Target, an acyltransferase from Flavobacteriales: MKTVLKALLGDLLYFLTKLVGYLYWNYKGVRITFSCQVAMKAKIAKGCVFTGNSIITEYAEIGAYTYGHNVNINNATLGSYCSLGPDVKIGLDEHPLDKESTHPHFYQKITQNRSIIQDHVWIGTNSVILCGVKIFEHSVIAAGAVVKHDVETRTIVGGVPAQFLKRI

Starting minibinder: HMSEEERRRPREIDRQFERLMRELEKLQEATERLLRVIDRIDRRDRRGGAGGDEADEDEREYTEAMDEFFEALERFLEPMREIQRLL

This is the structural model for those sequences.
Amino acid sequence: MKTVLKALLGDLLYFLTKLVGYLYWNYKGVRITFSCQVAMKAKIAKGCVFTGNSIITEYAEIGAYTYGHNVNINNATLGSYCSLGPDVKIGLDEHPLDKESTHPHFYQKITQNRSIIQDHVWIGTNSVILCGVKIFEHSVIAAGAVVKHDVETRTIVGGVPAQFLKRI
Amino acid sequence: HMSEEERRRPREIDRQFERLMRELEKLQEATERLLRVIDRIDRRDRRGGAGGDEADEDEREYTEAMDEFFEALERFLEPMREIQRLL
């Protein structure tokens, strides 16, 4: 009984949180689907569209007319007119490497540098943008890339780890 | 030009969303307190704790935590209904 009660309470809070985000963001001119988990405290400018099971935390800041499907955006600032391919992940929490273990039981929460994505960036499907990375305007991240270093304006990078491919 | 109601309505809706967020946070807190009481009772039961003053205090705290939960849920629903009315 207690295990069922705990699960039900958790599910209720989860549902209510999604409902609040859904109502709020659609009212503010940011189109999201109910399956998304978009924090009210996030800073998202008008004209954005997020669909599928996208997750956008309270730490995210996103400029106008940026879109994504099944994206996960945490500790990051994104510009306007960004195209996020499906399953892109940006600025997810990292674990410290200088503790007894990388397991959260062994450390206090740490501060992580923000990822910064400028305007007009296209990030291909299934790419990961690590914390602290700056991606300059008009650049392209090839699908499936893991970006751990800054990306210069108007360049294409790709691979794991992502490296320069081409200038646009 | 926008009428006075057209200007006041969006600000009132914004206030209700802020209220909704605050009440959701309070509901989360009430739920966490309720879960802590449940965990304490479960641990006491596993130790083979019998009745007595500790058990009576736990049952009172459980009842209080349940009441707080339903009160918080009710308060959370108020701004929701207001937003629905205003939209």

All structures and binding outcomes here were computed, not measured.

## Variant 1

D42E with F69Y gave a far better predicted binder and became the template. In the binder's first helix, D42 had rested against target K2, whereas the longer E42 formed a salt bridge with target K6. In the second helix, Y69 kept the phenylalanine's contact with target L9. Neither mutation could be credited alone.

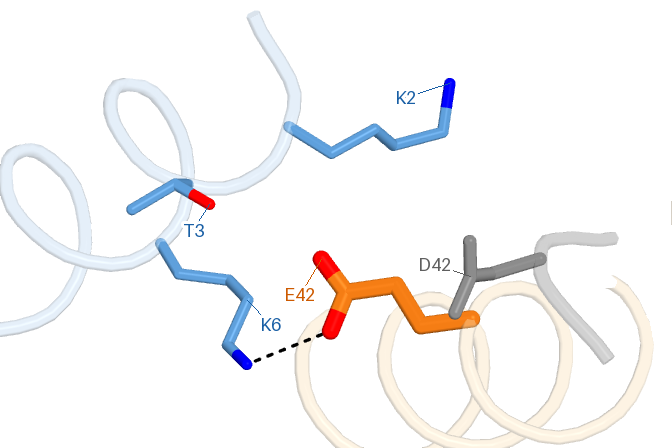
D42E beside target K2, T3 and K6, with the old side chain gray, the new one orange and target residues blue. Only one of the repeated predictions is pictured each time, with dashes for its possible hydrogen bonds; the text follows the consensus of the predictions, so the two can differ.

## Variant 2

M21F with L35Q was expected to make little difference, so the template stayed. F21 kept target M40 but traded K41 for V20 and Y24. Q35 gave up target L9 and hydrogen-bonded to the K6 backbone. Binder E25 and E42 lost their salt bridges, possibly offsetting the new contacts.

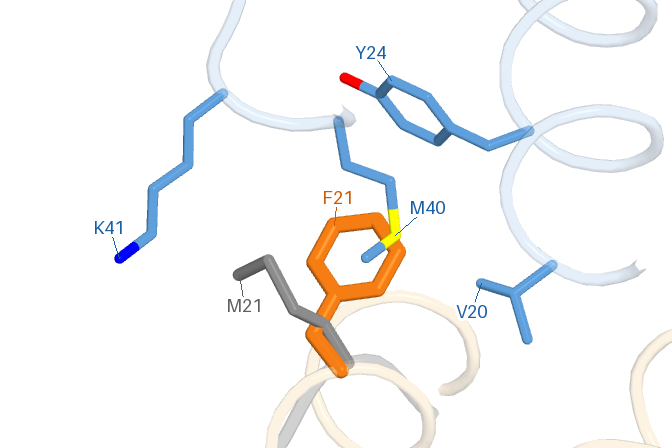
M21F among target V20, Y24, M40 and K41.

## Variant 3

Together, I13L, D14V, E18V and Y62Q were expected to hurt badly. Binder I13 had packed against target Y27, while the other three only grazed the target. The variant could not be placed reliably, leaving the cause unclear.

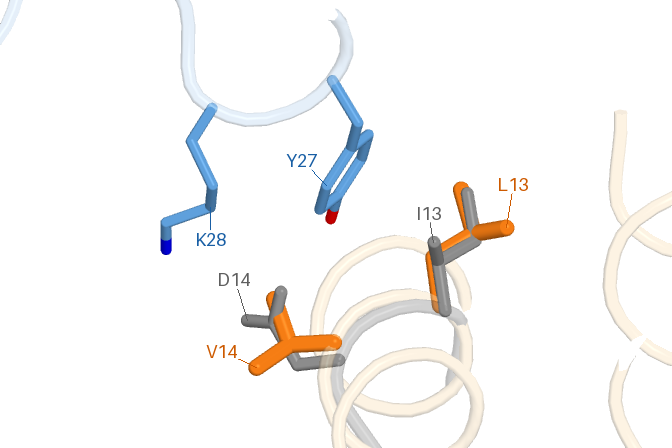
D14V and I13L overlaid on the template's pose, near target Y27 and K28.

## Variant 4

L34M and Y69M made a much poorer predicted binder, with no dependable pose. Both original side chains, one from each helix, had pressed against target L9. Flexible methionines may have enclosed that leucine less well than a branched side chain and a ring.

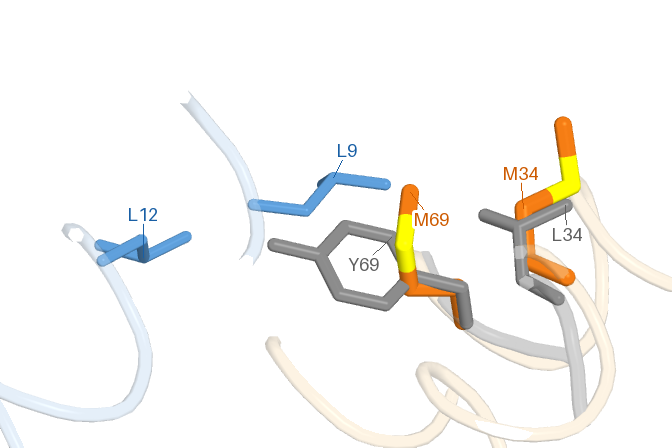
Y69M and L34M beside target L9 and L12.

## Variant 5

E29A with E42L was expected neither to help nor to hurt, and was not kept. Binder position 29 made no lasting contact either way. L42 lost the salt bridge to target K6 and only brushed K2 and T3, suggesting that this bridge was dispensable.

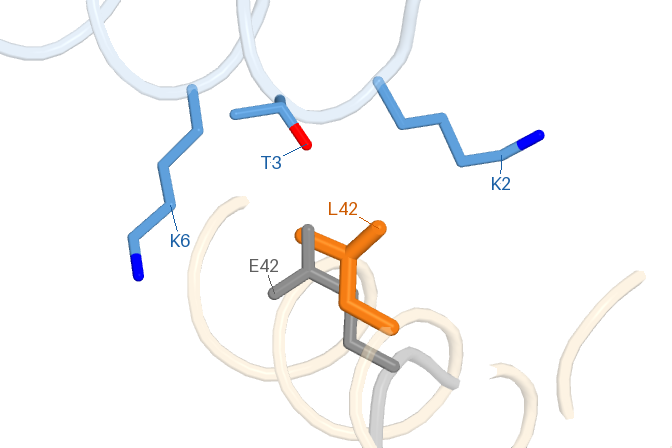
E42L near target K2, T3 and K6.

## Variant 6

The combination F17Q, L20Q, L24I and L27F was expected to hurt severely. In the template's first helix, F17 had lain against target L23, Y24 and Y27, while binder L20 and L24 met target V20. No reliable complex emerged, plausibly because polar glutamines suited this hydrophobic surface poorly.

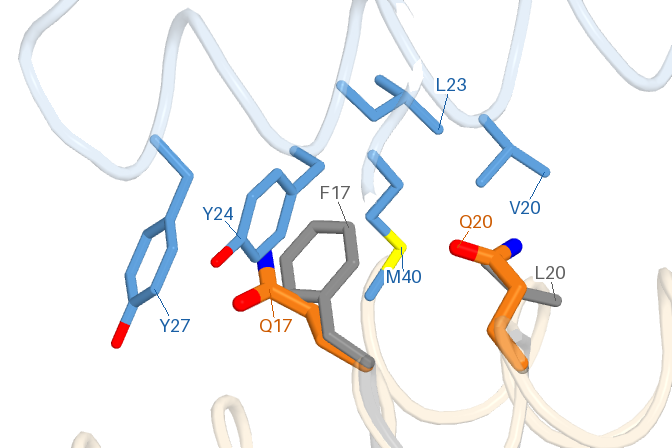
F17Q and L20Q overlaid on the template's pose, with target V20, L23, Y24, Y27 and M40.

## Variant 7

With M21L and L24K, the design was a far poorer predicted binder and its placement became uncertain. Binder M21 had contacted the target loop at M40 and K41, and binder L24 had covered target T17 and V20. Burying a lysine's charge there was probably costly, though M21L may have contributed.

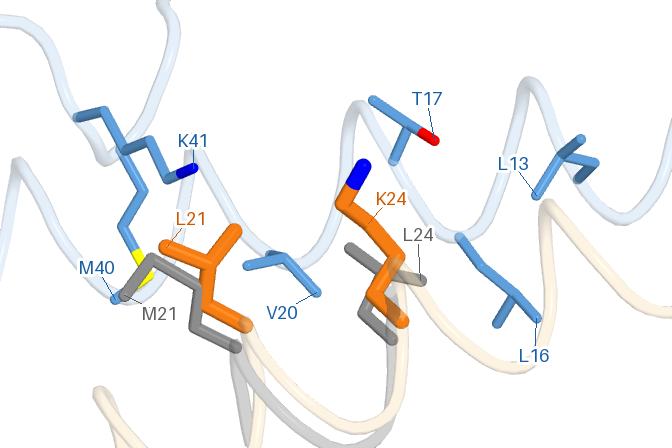
M21L and L24K with target L13, L16, T17, V20, M40 and K41.

## Variant 8

I13E, D39N, Y69E and L87A were expected to hurt greatly, and yielded no trustworthy pose. Binder I13 and L87 had contacted target Y27, D39 had paired with target K6, and Y69 had covered target L9. Placing carboxylates at hydrophobic contacts was one likely problem.

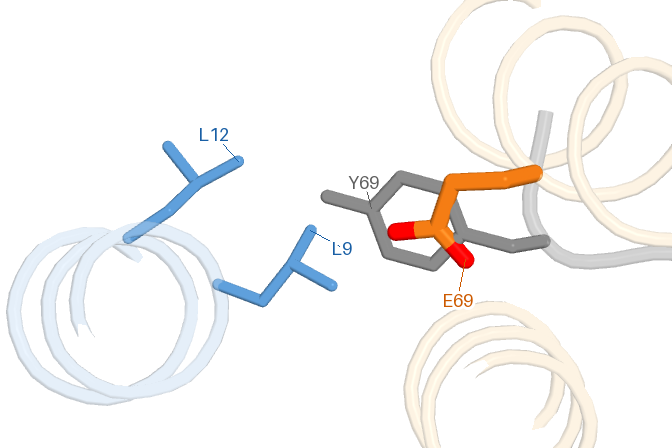
Y69E beside target L9 and L12.

## Variant 9

M21I, D39S, E42Y and F76H produced a much poorer predicted binder that could not be positioned with confidence. The mutations removed both acidic partners of target K6, put a more polar ring where F76 had met target L16 and V20, and shortened the side chain facing target M40. Any of these could have mattered.

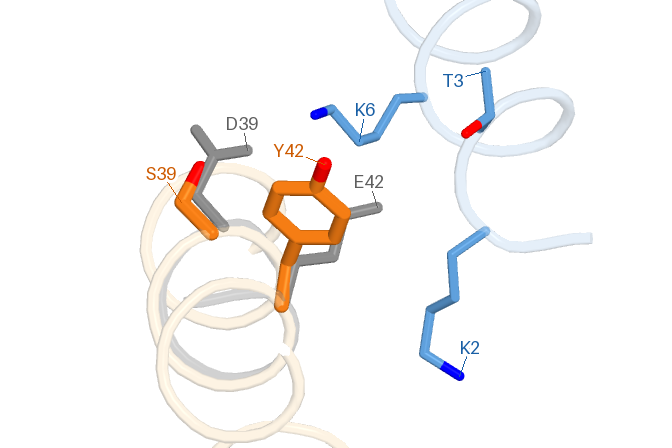
E42Y and D39S overlaid on the template's pose, near target K2, T3 and K6.

## Variant 10

Combining L24Y, L35F, I38K and Y62F was expected to hurt substantially, and left the binding mode unresolved. Binder I38 had sat against target K2, L5 and K6, where another lysine risked charge repulsion. Rings replacing binder L24 and L35 may also have crowded the target's helical surface.

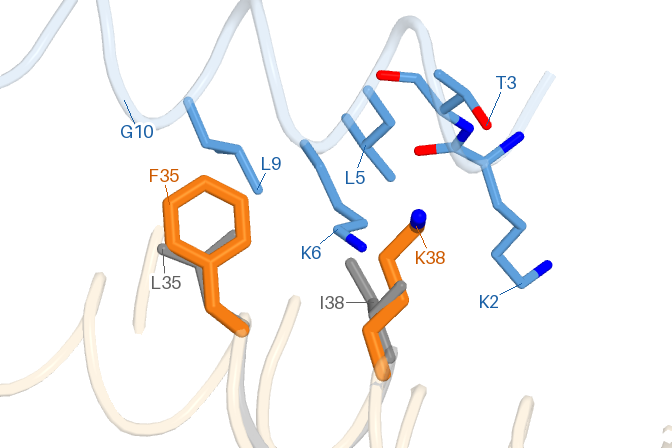
I38K and L35F overlaid on the template's pose, with target K2, T3, L5, K6, L9 and G10.

## Variant 11

Y62M plus L73A gave a far poorer predicted binder. In the second helix, M62 still grazed target L5, while A73 lost a faint contact with target L16. Binder T31 left target L9, and D45 gained a salt bridge to target K2. These small shifts did not explain so large a drop.

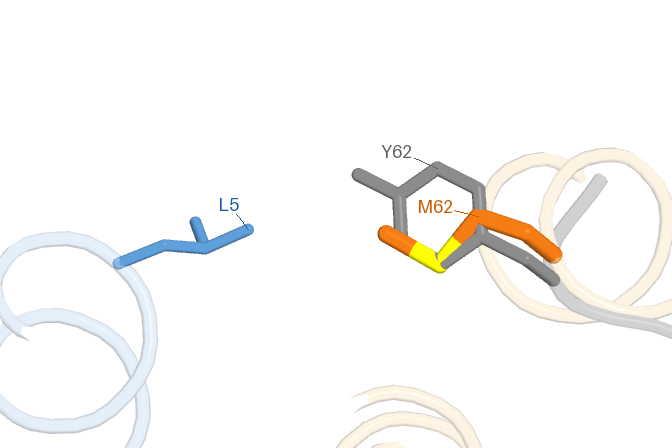
Y62M beside target L5.

## Variant 12

P10F, L35Q, Y62F and Q84L were expected to help, and this variant replaced variant 1 as the template. F10 kept the backbone hydrogen bond to target Y27 and added packing against it. Q35 again exchanged target L9 for a hydrogen bond to the K6 backbone. F62 settled against target K2 and L5, where tyrosine had only brushed L5. L84 reached target L23, whereas glutamine had made no steady contact.

The added hydrophobic coverage plausibly outweighed the loss of binder E42's salt bridge, although no single mutation was isolated.

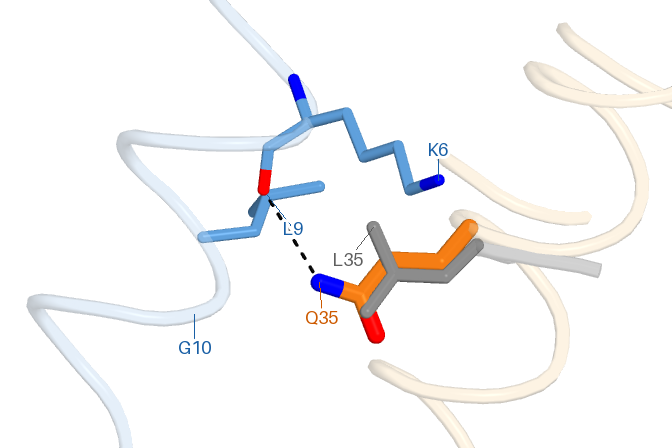
L35Q near target K6, L9 and G10.

## Variant 13

F10I with E18P gave a comparable predicted binder, leaving the template unchanged. I10 retained the backbone hydrogen bond to target Y27 without the packing, which suggested that the ring was not essential. P18, like the glutamate, only skimmed target M40.

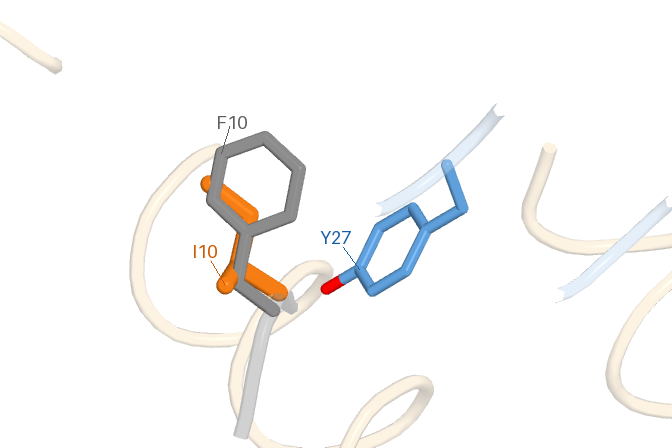
F10I beside target Y27.

## Variant 14

F17H and E25P were expected to hurt heavily, and no credible pose remained. Binder F17 had nestled among target L23, Y24, Y27 and M40, a site probably less suited to polar histidine. P25 removed the charge that paired with target K41 and may have distorted the first helix.

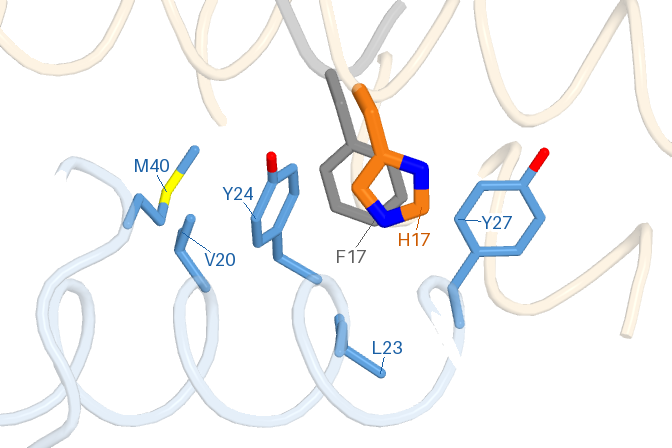
F17H among target V20, L23, Y24, Y27 and M40.

## Variant 15

F10K, L20D, E59D and L87M resulted in a much poorer predicted binder. None of the new residues held a steady target contact. Binder F10 had engaged target Y27 and L20 had covered target V20, while the other two were marginal. An aspartate facing valine seemed particularly unfavorable.

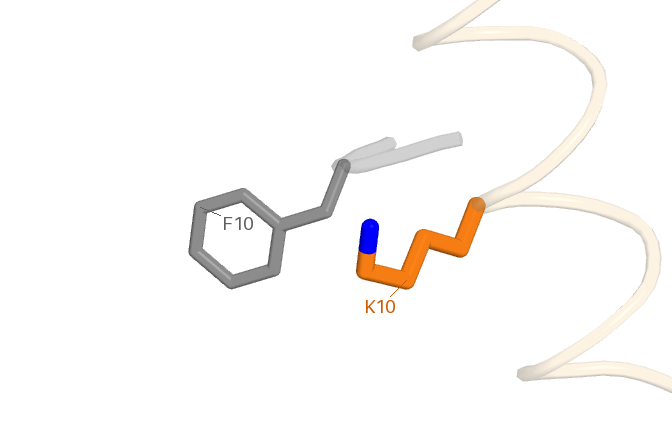
F10K with the template overlaid on the new pose, and no target residue close enough to draw.

## Variant 16

The set F17H, Q28N, L34F and L87G was expected to hurt sharply, with no well-defined complex. Histidine again replaced the phenylalanine beside target Y24 and Y27. However, binder Q28 had contacted target L13 and L34 had met target L9, so the damage may have been shared.

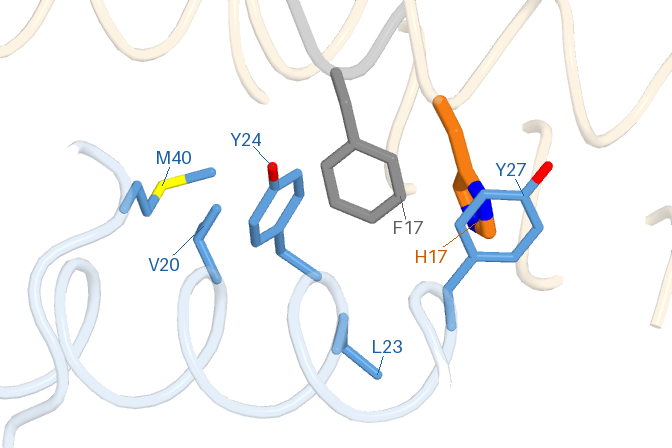
F17H with target V20, L23, Y24, Y27 and M40.

## Variant 17

F17Y, L24H, I38N and F62L made a far poorer predicted binder whose position was uncertain. Y17 added a hydroxyl to the ring that had faced target Y24 and Y27. H24 and N38 put polar groups where target V20 and L5 had been covered, and L62 removed a ring beside L5. Weaker hydrophobic packing was a plausible cause.

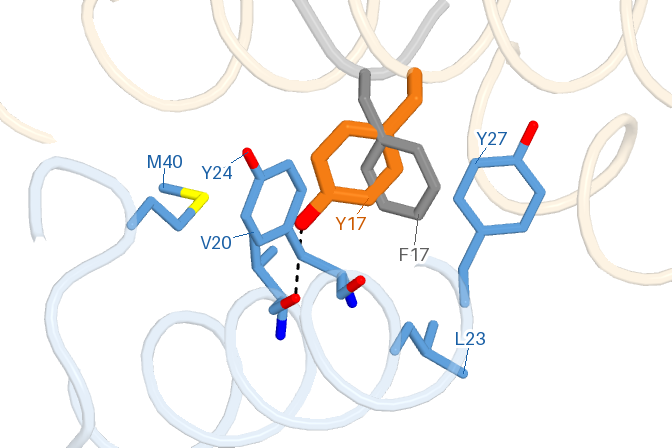
F17Y among target V20, L23, Y24, Y27 and M40.

## Final design

Variant 12 was the best predicted binder, far ahead of the start, and carried P10F, L35Q, D42E, Y62F, F69Y and Q84L.

Final sequence: HMSEEERRRFREIDRQFERLMRELEKLQEATERLQRVIDRIERRDRRGGAGGDEADEDEREFTEAMDEYFEALERFLEPMREILRLL

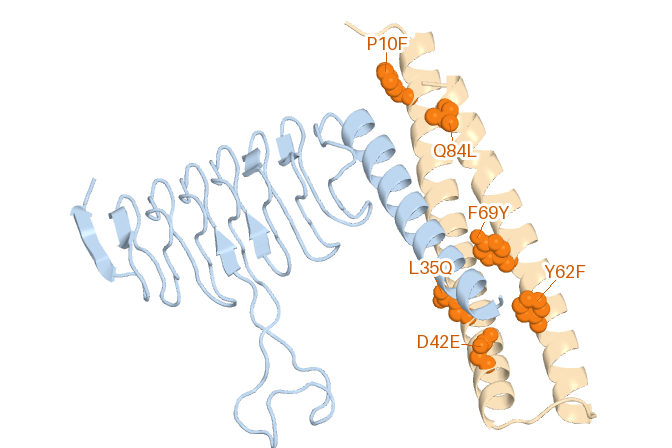
The final complex, with the target pale blue, the binder pale orange and side chains that differ from the start as orange spheres.

The predictions favored a continuous hydrophobic face along the target's helical surface. On the binder's first helix, that meant phenylalanine at 17 against target L23, Y24, Y27 and M40, isoleucine at 13 against Y27, leucines at 20 and 24 against V20, and aliphatic side chains at 34 and 38 against L9 and L5. The second helix supplied rings at 62, 69 and 76 for target L5, L9 and L16, and nonpolar residues at 80 and 84 for target L23.

Polar contacts bordered this face: binder E25 and D39 paired with target K41 and K6, Q35 bonded to the K6 backbone, and E42 ended up hydrogen-bonded to target T3. Binder positions 10, 18, 21, 29 and 42 tolerated some substitutions.

The predictions disfavored variants that put charged or polar side chains into the hydrophobic face, notably at binder positions 17, 20, 24 and 38, or removed the rings at 62 and 69. Because mutations always came in groups, these preferences remained inferences.